The target is an ACT domain-containing protein from Acetoanaerobium.

Target sequence: MQTNVQVNLISGIDSALRAVTMLRRKGIKFYEISIYSTSLSLIIPIETESIVRAQLSKLSDIEVLVN

Starting antibody Fv, with VH and VL each numbered sequentially: VH: QVQLVQSGAEVKKPGSSVKVSCKASGGTLSNYLVGWVRQAPGQGLEWVGSVNVYFGLTNYARKFQGRVTITADKSSNIAYMELTSLRFEDTAVYYCARDPGGALLDDESDDDDDDEVWGQGTTVTVSS VL: QSALTQPPSASGSPGQSVTISCTGTYNDFKYFLPVSWYQQHAGKVPKLMIFEDSNRASGVPDRFSGSKSGNTASLTVSGLQAEDEADYYCSSFDLILQEVVFGGGTKLTVL

All structures and effects described here are computed by a structural model, so they are plausible predictions that no measurement has verified.

## VL E52D

If E52D is applied to VL, binding is predicted to stay about flat. VL Glu52, in CDR-L2, forms a salt bridge with target Arg25, and the shorter aspartate still reaches it. Either acid seems to serve, and the starting design remains the best so far.

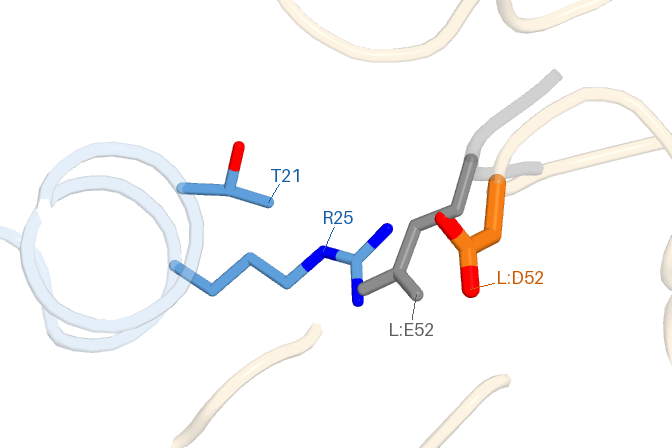
VL E52D beside target Thr21 and Arg25, with the old side chain in gray, the new one in orange and the target's residues in blue. In every panel, a dashed line is a polar contact in that particular model; the description keeps to bonds found in a majority of the models.

## VH L57K

The predicted effect of VH L57K on binding is a large reduction. In CDR-H2, VH Leu57 rests against target Lys29 and Pro45, but with lysine the model cannot place the antibody reliably. A likely reason is that a positive charge now faces the target's own lysine. Leucine stays.

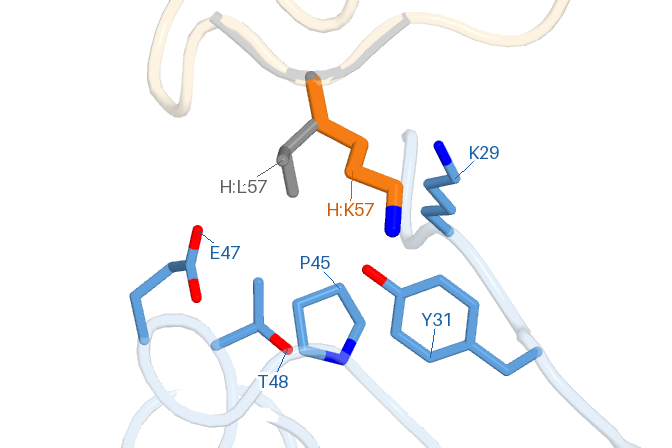
VH L57K, laid onto the earlier design's pose, with target Lys29, Tyr31, Pro45, Glu47 and Thr48.

## VH L33D/A103W

By the model's reckoning, the VH L33D/A103W mutant is a weaker binder than the best design so far. In CDR-H1, VH Asp33 keeps leucine's contact with target Gly27 and adds a salt bridge to Arg24. In CDR-H3, VH Ala103 only grazes target Lys26, whereas tryptophan hydrogen-bonds to that residue's backbone and presses against Lys26, Ile28 and Ile51. These apparent gains don't explain the decline, and both changes are dropped.

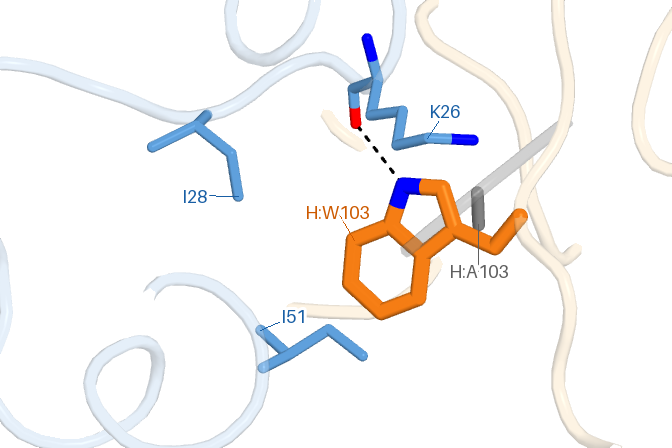
VH A103W with target Lys26, Ile28 and Ile51.

## VL P34I

With VL P34I, the antibody is expected to bind much as before. Isoleucine keeps this CDR-L1 proline's contact with target Thr21 and also reaches Leu17. However, neighboring VL Leu33 comes off target Val20 and Arg24, and VH Asn52 loses its hydrogen bond to the backbone of target Gly27. The gain and losses may cancel, and proline stays.

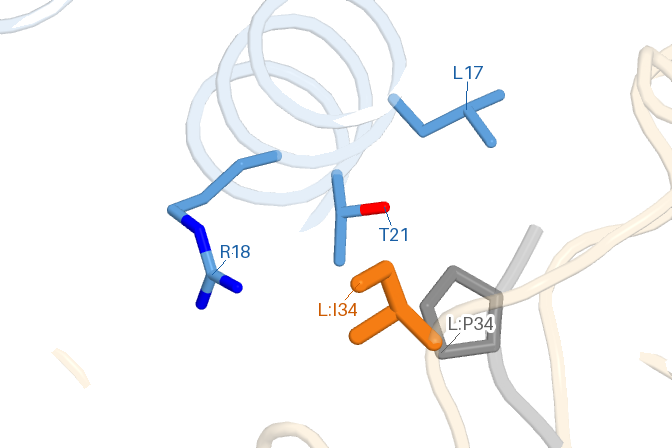
VL P34I with target Leu17, Arg18 and Thr21.

## VH Y54E/F55R

If VH receives Y54E/F55R, predicted binding goes down. In CDR-H2, VH Phe55 spreads across target Glu47, Thr48 and Ile51, while arginine covers only Ile51. VH Tyr54 brushes that same isoleucine, but glutamate finds no lasting partner. Nearby contacts with target Gly27 and Pro45 are lost too. Charged side chains may be a poor replacement for rings on this partly nonpolar patch, and neither change is kept.

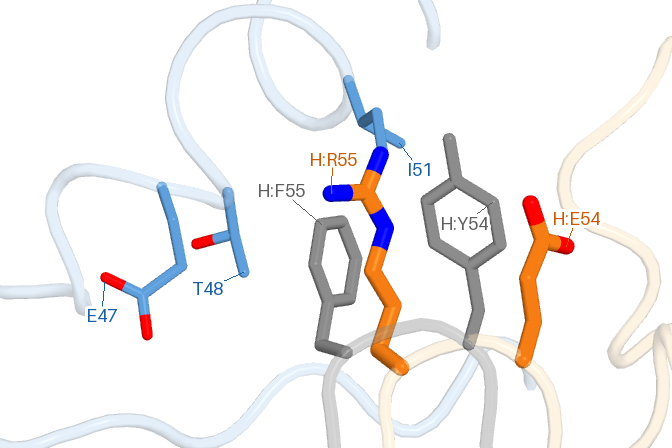
VH Y54E/F55R with target Glu47, Thr48 and Ile51.

## VH G102D with VL L33V/L95Y

The modelled effect of VH G102D with VL L33V/L95Y, judged against the best design so far, is a reduction in binding. Beforehand, VL Leu33 sits against target Val20 and Arg24, VH Gly102 skims target Lys26, and VL Leu95 lightly meets target Val20, Ile33 and Ile35. The mutant has no dependable bound structure, so the loss cannot be traced to a particular contact. It is set aside.

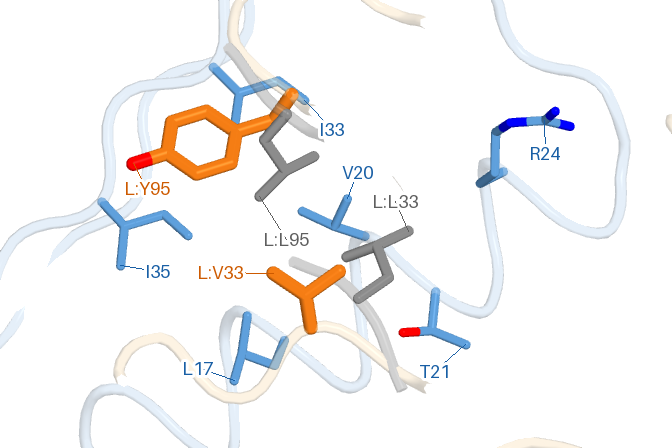
VL L33V/L95Y, laid onto the earlier design's pose, with target Leu17, Val20, Thr21, Arg24, Ile33 and Ile35.

## VH L33E

The model rates VH L33E about as good a binder as the best design so far. Glutamate preserves leucine's contact with target Gly27 and forms a salt bridge with Arg24, while VH Leu57 picks up target Glu47. Pulling charged groups out of water has a cost, which the new bridge may only just repay. The change is not adopted.

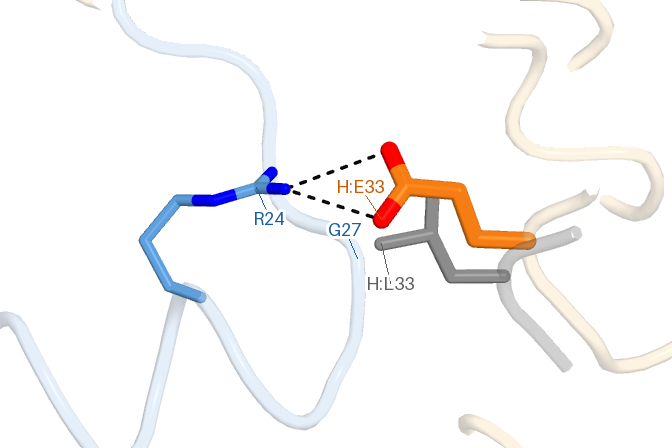
VH L33E with target Arg24 and Gly27.

## VL L33I/E52G/Q98F

With VL L33I/E52G/Q98F, the antibody is predicted to bind far less avidly. The changes affect VL Leu33, lying against target Val20 and Arg24, VL Glu52, paired with target Arg25, and VL Gln98, at the fringe of target Phe30 and Ile33. No convincing binding arrangement emerges. Glycine cannot form the salt bridge, which makes it a suspect, but the other two changes could contribute. All three are discarded.

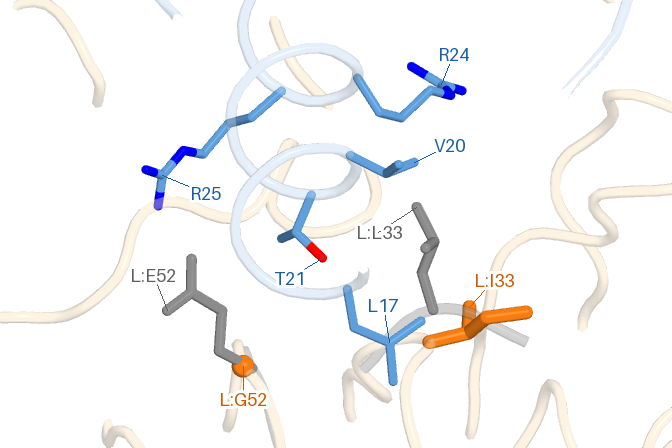
VL L33I/E52G, laid onto the earlier design's pose, with target Leu17, Val20, Thr21, Arg24 and Arg25.

## VH D110Q

If D110Q is made in VH, computed binding stays roughly level. VH Asp110, in CDR-H3, forms a salt bridge with target Lys26, whereas neutral glutamine makes no persistent contact. VL Leu33 also slips off target Arg24. This bridge seems to contribute little, as is common for charge pairs exposed to water. The starting design still stands.

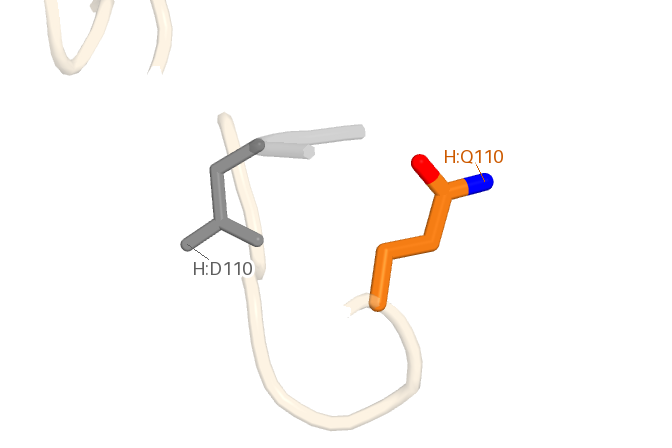
VH D110Q, with the old binder laid onto the new pose and no target residue close enough to draw.

## VH Y54F/L57F with VL F93Y

The predicted effect of VH Y54F/L57F with VL F93Y on binding is about neutral. VH position 54 still just brushes target Ile51, and VH Phe57 adds target Thr48 to leucine's contacts with Lys29 and Pro45. In CDR-L3, VL Tyr93 keeps a ring against target Arg24 and adds a hydrogen bond to it.

The antibody also shifts, breaking the hydrogen bond from the VH Thr58 backbone to target Lys29 and lifting VL Leu33 off target Val20 and Arg24. That may offset the gains, and nothing is carried forward.

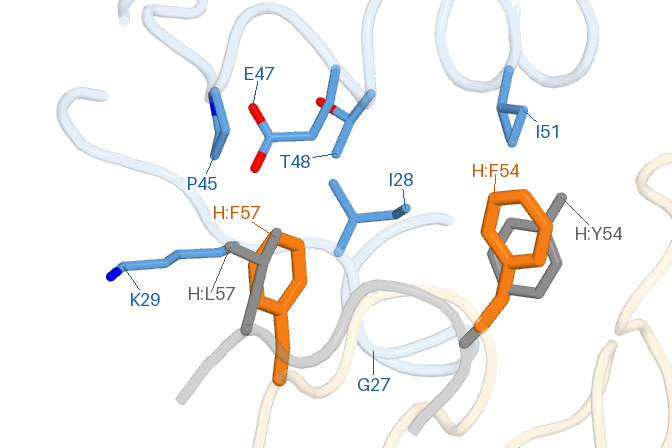
VH Y54F/L57F with target Gly27, Ile28, Lys29, Pro45, Glu47, Thr48 and Ile51.

## VH L33V with VL F93W

By the model's reckoning, VH L33V with VL F93W makes a stronger binder than the best design so far. Where VL Phe93 lies against target Arg24, tryptophan spans both Arg24 and Val20, the two residues that VL Leu33 now releases. The smaller VH Val33 draws back to a faint contact with target Gly27, and VH Leu105 settles onto target Ile51.

Tryptophan's broad ring suits both an arginine and a nonpolar neighbor, so it plausibly helps, though neither change is tested alone. Both are carried forward.

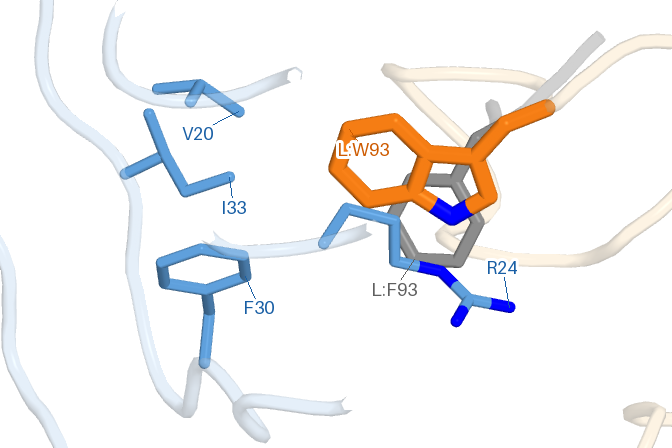
VL F93W with target Val20, Arg24, Phe30 and Ile33.

## VH F55M with VL L33G

With VH F55M and VL L33G, the updated design is expected to bind much less tightly. VH Met55 holds target Ile51 and reaches Ile28, but gives up the ring's contacts with Glu47 and Thr48. VL position 33 only skims target Thr21 either way.

Elsewhere, VH Asp99 replaces VL Glu52 as the partner of target Arg25, VH Asn59 takes over from VH Asn52 in bonding to target Gly27, and VH Leu57 leaves target Pro45. The substitute contacts apparently fail to compensate, and the mutant is dropped.

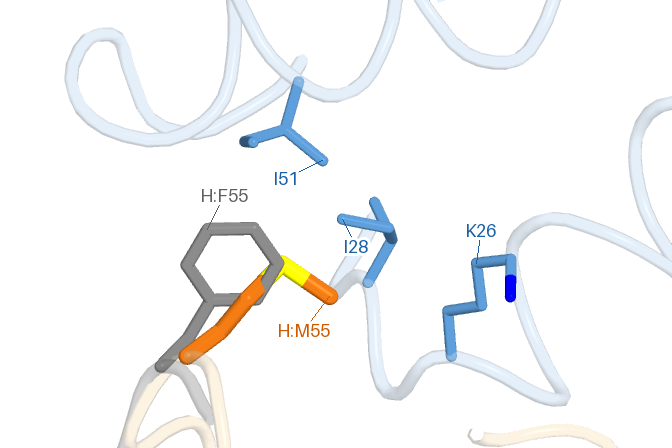
VH F55M, with the old binder laid onto the new pose, beside target Lys26, Ile28 and Ile51.

## VH L105F with VL D28N/D53V

If VH L105F and VL D28N/D53V are applied, predicted binding hardly moves. VH Phe105 leans on target Ile51 just as leucine does, and neither VL position engages the target steadily before or after. A few contacts appear elsewhere, including VL Leu95 against target Ile33, without a clear benefit. The changes seem tolerated but are not kept.

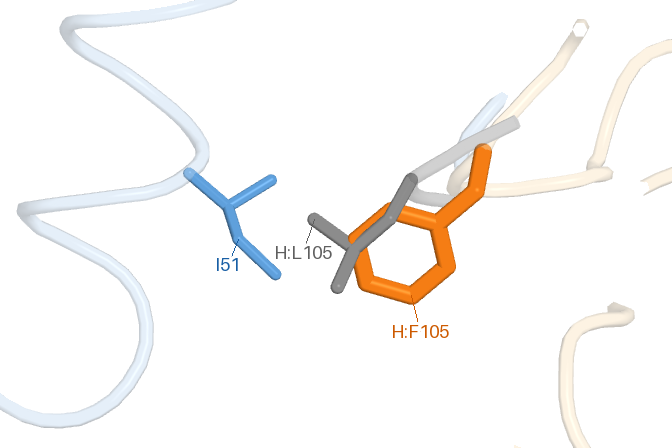
VH L105F with target Ile51.

## VH L57Y/G101F with VL L33V

The computed effect of VH L57Y/G101F with VL L33V is a steep fall in binding. VH Tyr57 stays on target Lys29, trades Pro45 for Thr48 and hydrogen-bonds to Glu47. VH position 101 goes from grazing target Lys26 to bonding with Arg25 through its own backbone, and VL Val33 sits more firmly on target Thr21.

Meanwhile, the antibody moves, losing hydrogen bonds to target Gly27 and Lys29 and the contact between VH Leu105 and target Ile51. Added bulk may be disturbing the wider fit, though no single change can be blamed. None is retained.

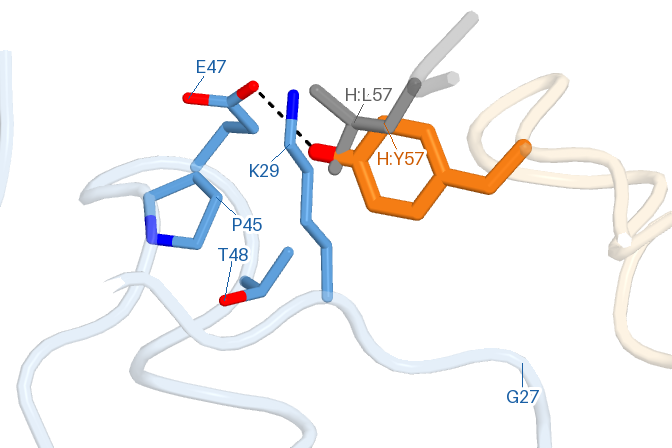
VH L57Y with target Gly27, Lys29, Pro45, Glu47 and Thr48.

## VH G101L with VL Y31A/V100A

The model judges VH G101L with VL Y31A/V100A a far weaker binder than the best design so far. The old contacts offer little explanation: VH Gly101 grazes target Lys26, VL Val100 grazes target Arg24, and VL Tyr31 has no stable partner. The mutant cannot be positioned with any certainty. These residues may instead support the shapes of their loops, and all three stay as they are.

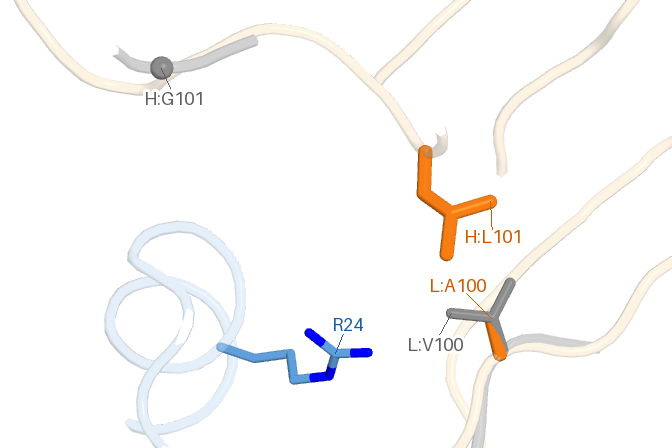
VH G101L and VL V100A, laid onto the earlier design's pose, with target Arg24.

## VH G102S

With VH G102S, the antibody may well bind more avidly, the model predicts. VH Gly102 has no consistent contact, and serine only lightly meets target Arg25 and Lys26. More happens around it: VH Val33 closes onto target Lys26, VH Tyr54 onto target Ile51, and VH Asn52 rests against target Gly27 instead of hydrogen-bonding to it.

Serine is less flexible than glycine, so it may help indirectly by steadying CDR-H3. This change joins the best design so far.

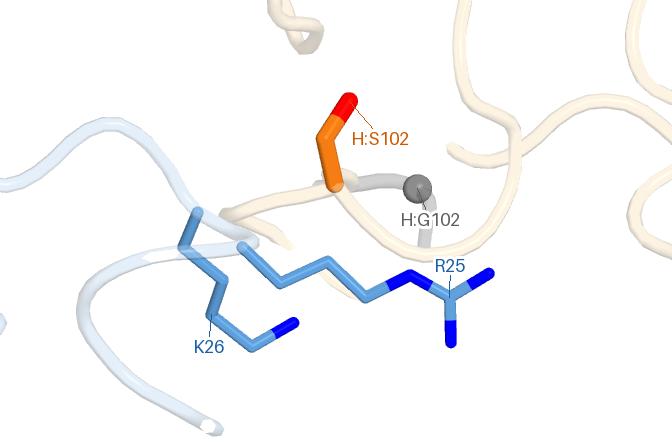
VH G102S, with the old binder laid onto the new pose, beside target Arg25 and Lys26.

## VH F55P/L104D with VL L33V

If VH F55P/L104D and VL L33V are applied, binding is predicted to drop sharply. VH Pro55 retains target Ile51 but loses Glu47 and Thr48. VH Leu104 lies along target Lys26 and makes a backbone hydrogen bond to Gln55, while aspartate manages only a glancing contact with Lys26. VL position 33 loses its slight touch on target Thr21.

The antibody shifts and picks up a few contacts, but VH Tyr54 leaves target Ile51 and the VH Ala103 backbone lets go of target Lys26. Removing two large nonpolar side chains is a plausible cause, and the mutant is rejected.

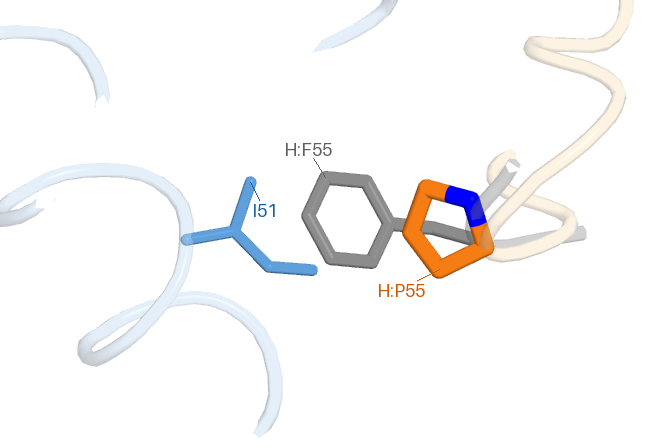
VH F55P, with the old binder laid onto the new pose, beside target Ile51.

## VH N52L/P100A with VL Y31I

The predicted effect of VH N52L/P100A with VL Y31I, judged against the best design so far, is an improvement in binding. VH Leu52 stays against target Gly27, giving up the hydrogen bond that asparagine by now makes to the backbone of target Lys26. VH Pro100 has no lasting contact, but the alanine backbone hydrogen-bonds to target Arg25, perhaps because the loop can adjust without proline's ring.

VL Ile31 keeps the contact that tyrosine has acquired with target Leu17, and VL Trp93 extends to target Phe30. The three changes are kept together, with their individual shares unknown.

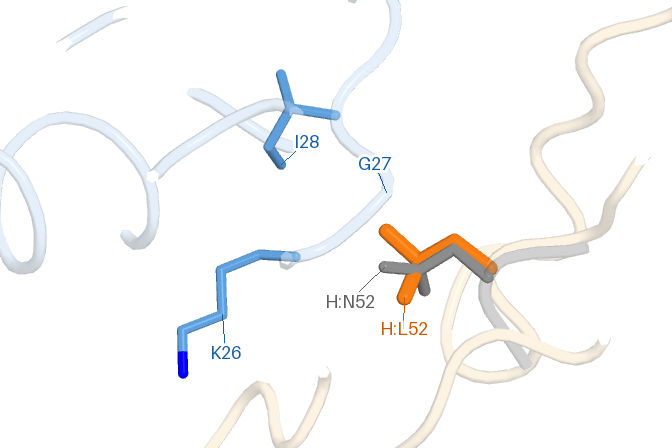
VH N52L with target Lys26, Gly27 and Ile28.

## What this target wants

The best design overall carries VH L33V/N52L/P100A/G102S and VL Y31I/F93W. It is predicted to bind far better than the starting antibody, although the model is only moderately sure of its interface.

Final sequence: VH: QVQLVQSGAEVKKPGSSVKVSCKASGGTLSNYVVGWVRQAPGQGLEWVGSVLVYFGLTNYARKFQGRVTITADKSSNIAYMELTSLRFEDTAVYYCARDAGSALLDDESDDDDDDEVWGQGTTVTVSS VL: QSALTQPPSASGSPGQSVTISCTGTYNDFKIFLPVSWYQQHAGKVPKLMIFEDSNRASGVPDRFSGSKSGNTASLTVSGLQAEDEADYYCSSWDLILQEVVFGGGTKLTVL

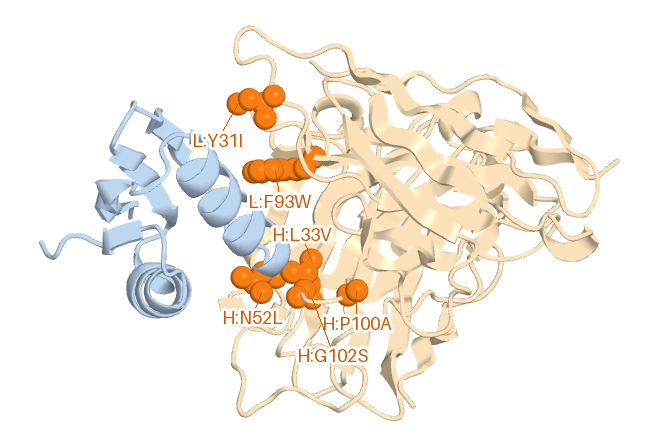
The whole final complex, with the target in pale blue, the binder in pale orange and side chains that differ from the start as orange spheres.

The predictions favor nonpolar cover over two patches. Around target Ile51, that means rings at VH 54 and 55 and large hydrophobic residues at VH 104 and 105, with VH Leu57 on nearby target Pro45. On the other patch, VL Trp93 spans target Val20, Arg24 and Phe30, while VL Ile31 and Pro34 meet target Leu17 and Thr21.

Between the patches, the favored design has small CDR-H3 residues, with serine at VH 102 and the backbones of VH Ala100 and Ala103 bonding to target Arg25 and Lys26. VH Leu52 covers target Gly27, and the VH Thr58 backbone holds target Lys29. An acid at VL 52 pairs with target Arg25, and VH Asp106 pairs with target Lys58. Salt bridges are no guarantee, however: adding one at VH 33 brings no predicted gain, and removing one at VH 110 costs little.

The clearest thing to avoid is lysine at VH 57. The predictions also lean against replacing VH Phe55 or VL Leu33, stripping the acid from VL 52, or putting bulk at VH Gly101, though that evidence comes only from combined changes. Overall, they favor side chains that extend the interface while leaving the antibody seated on both patches.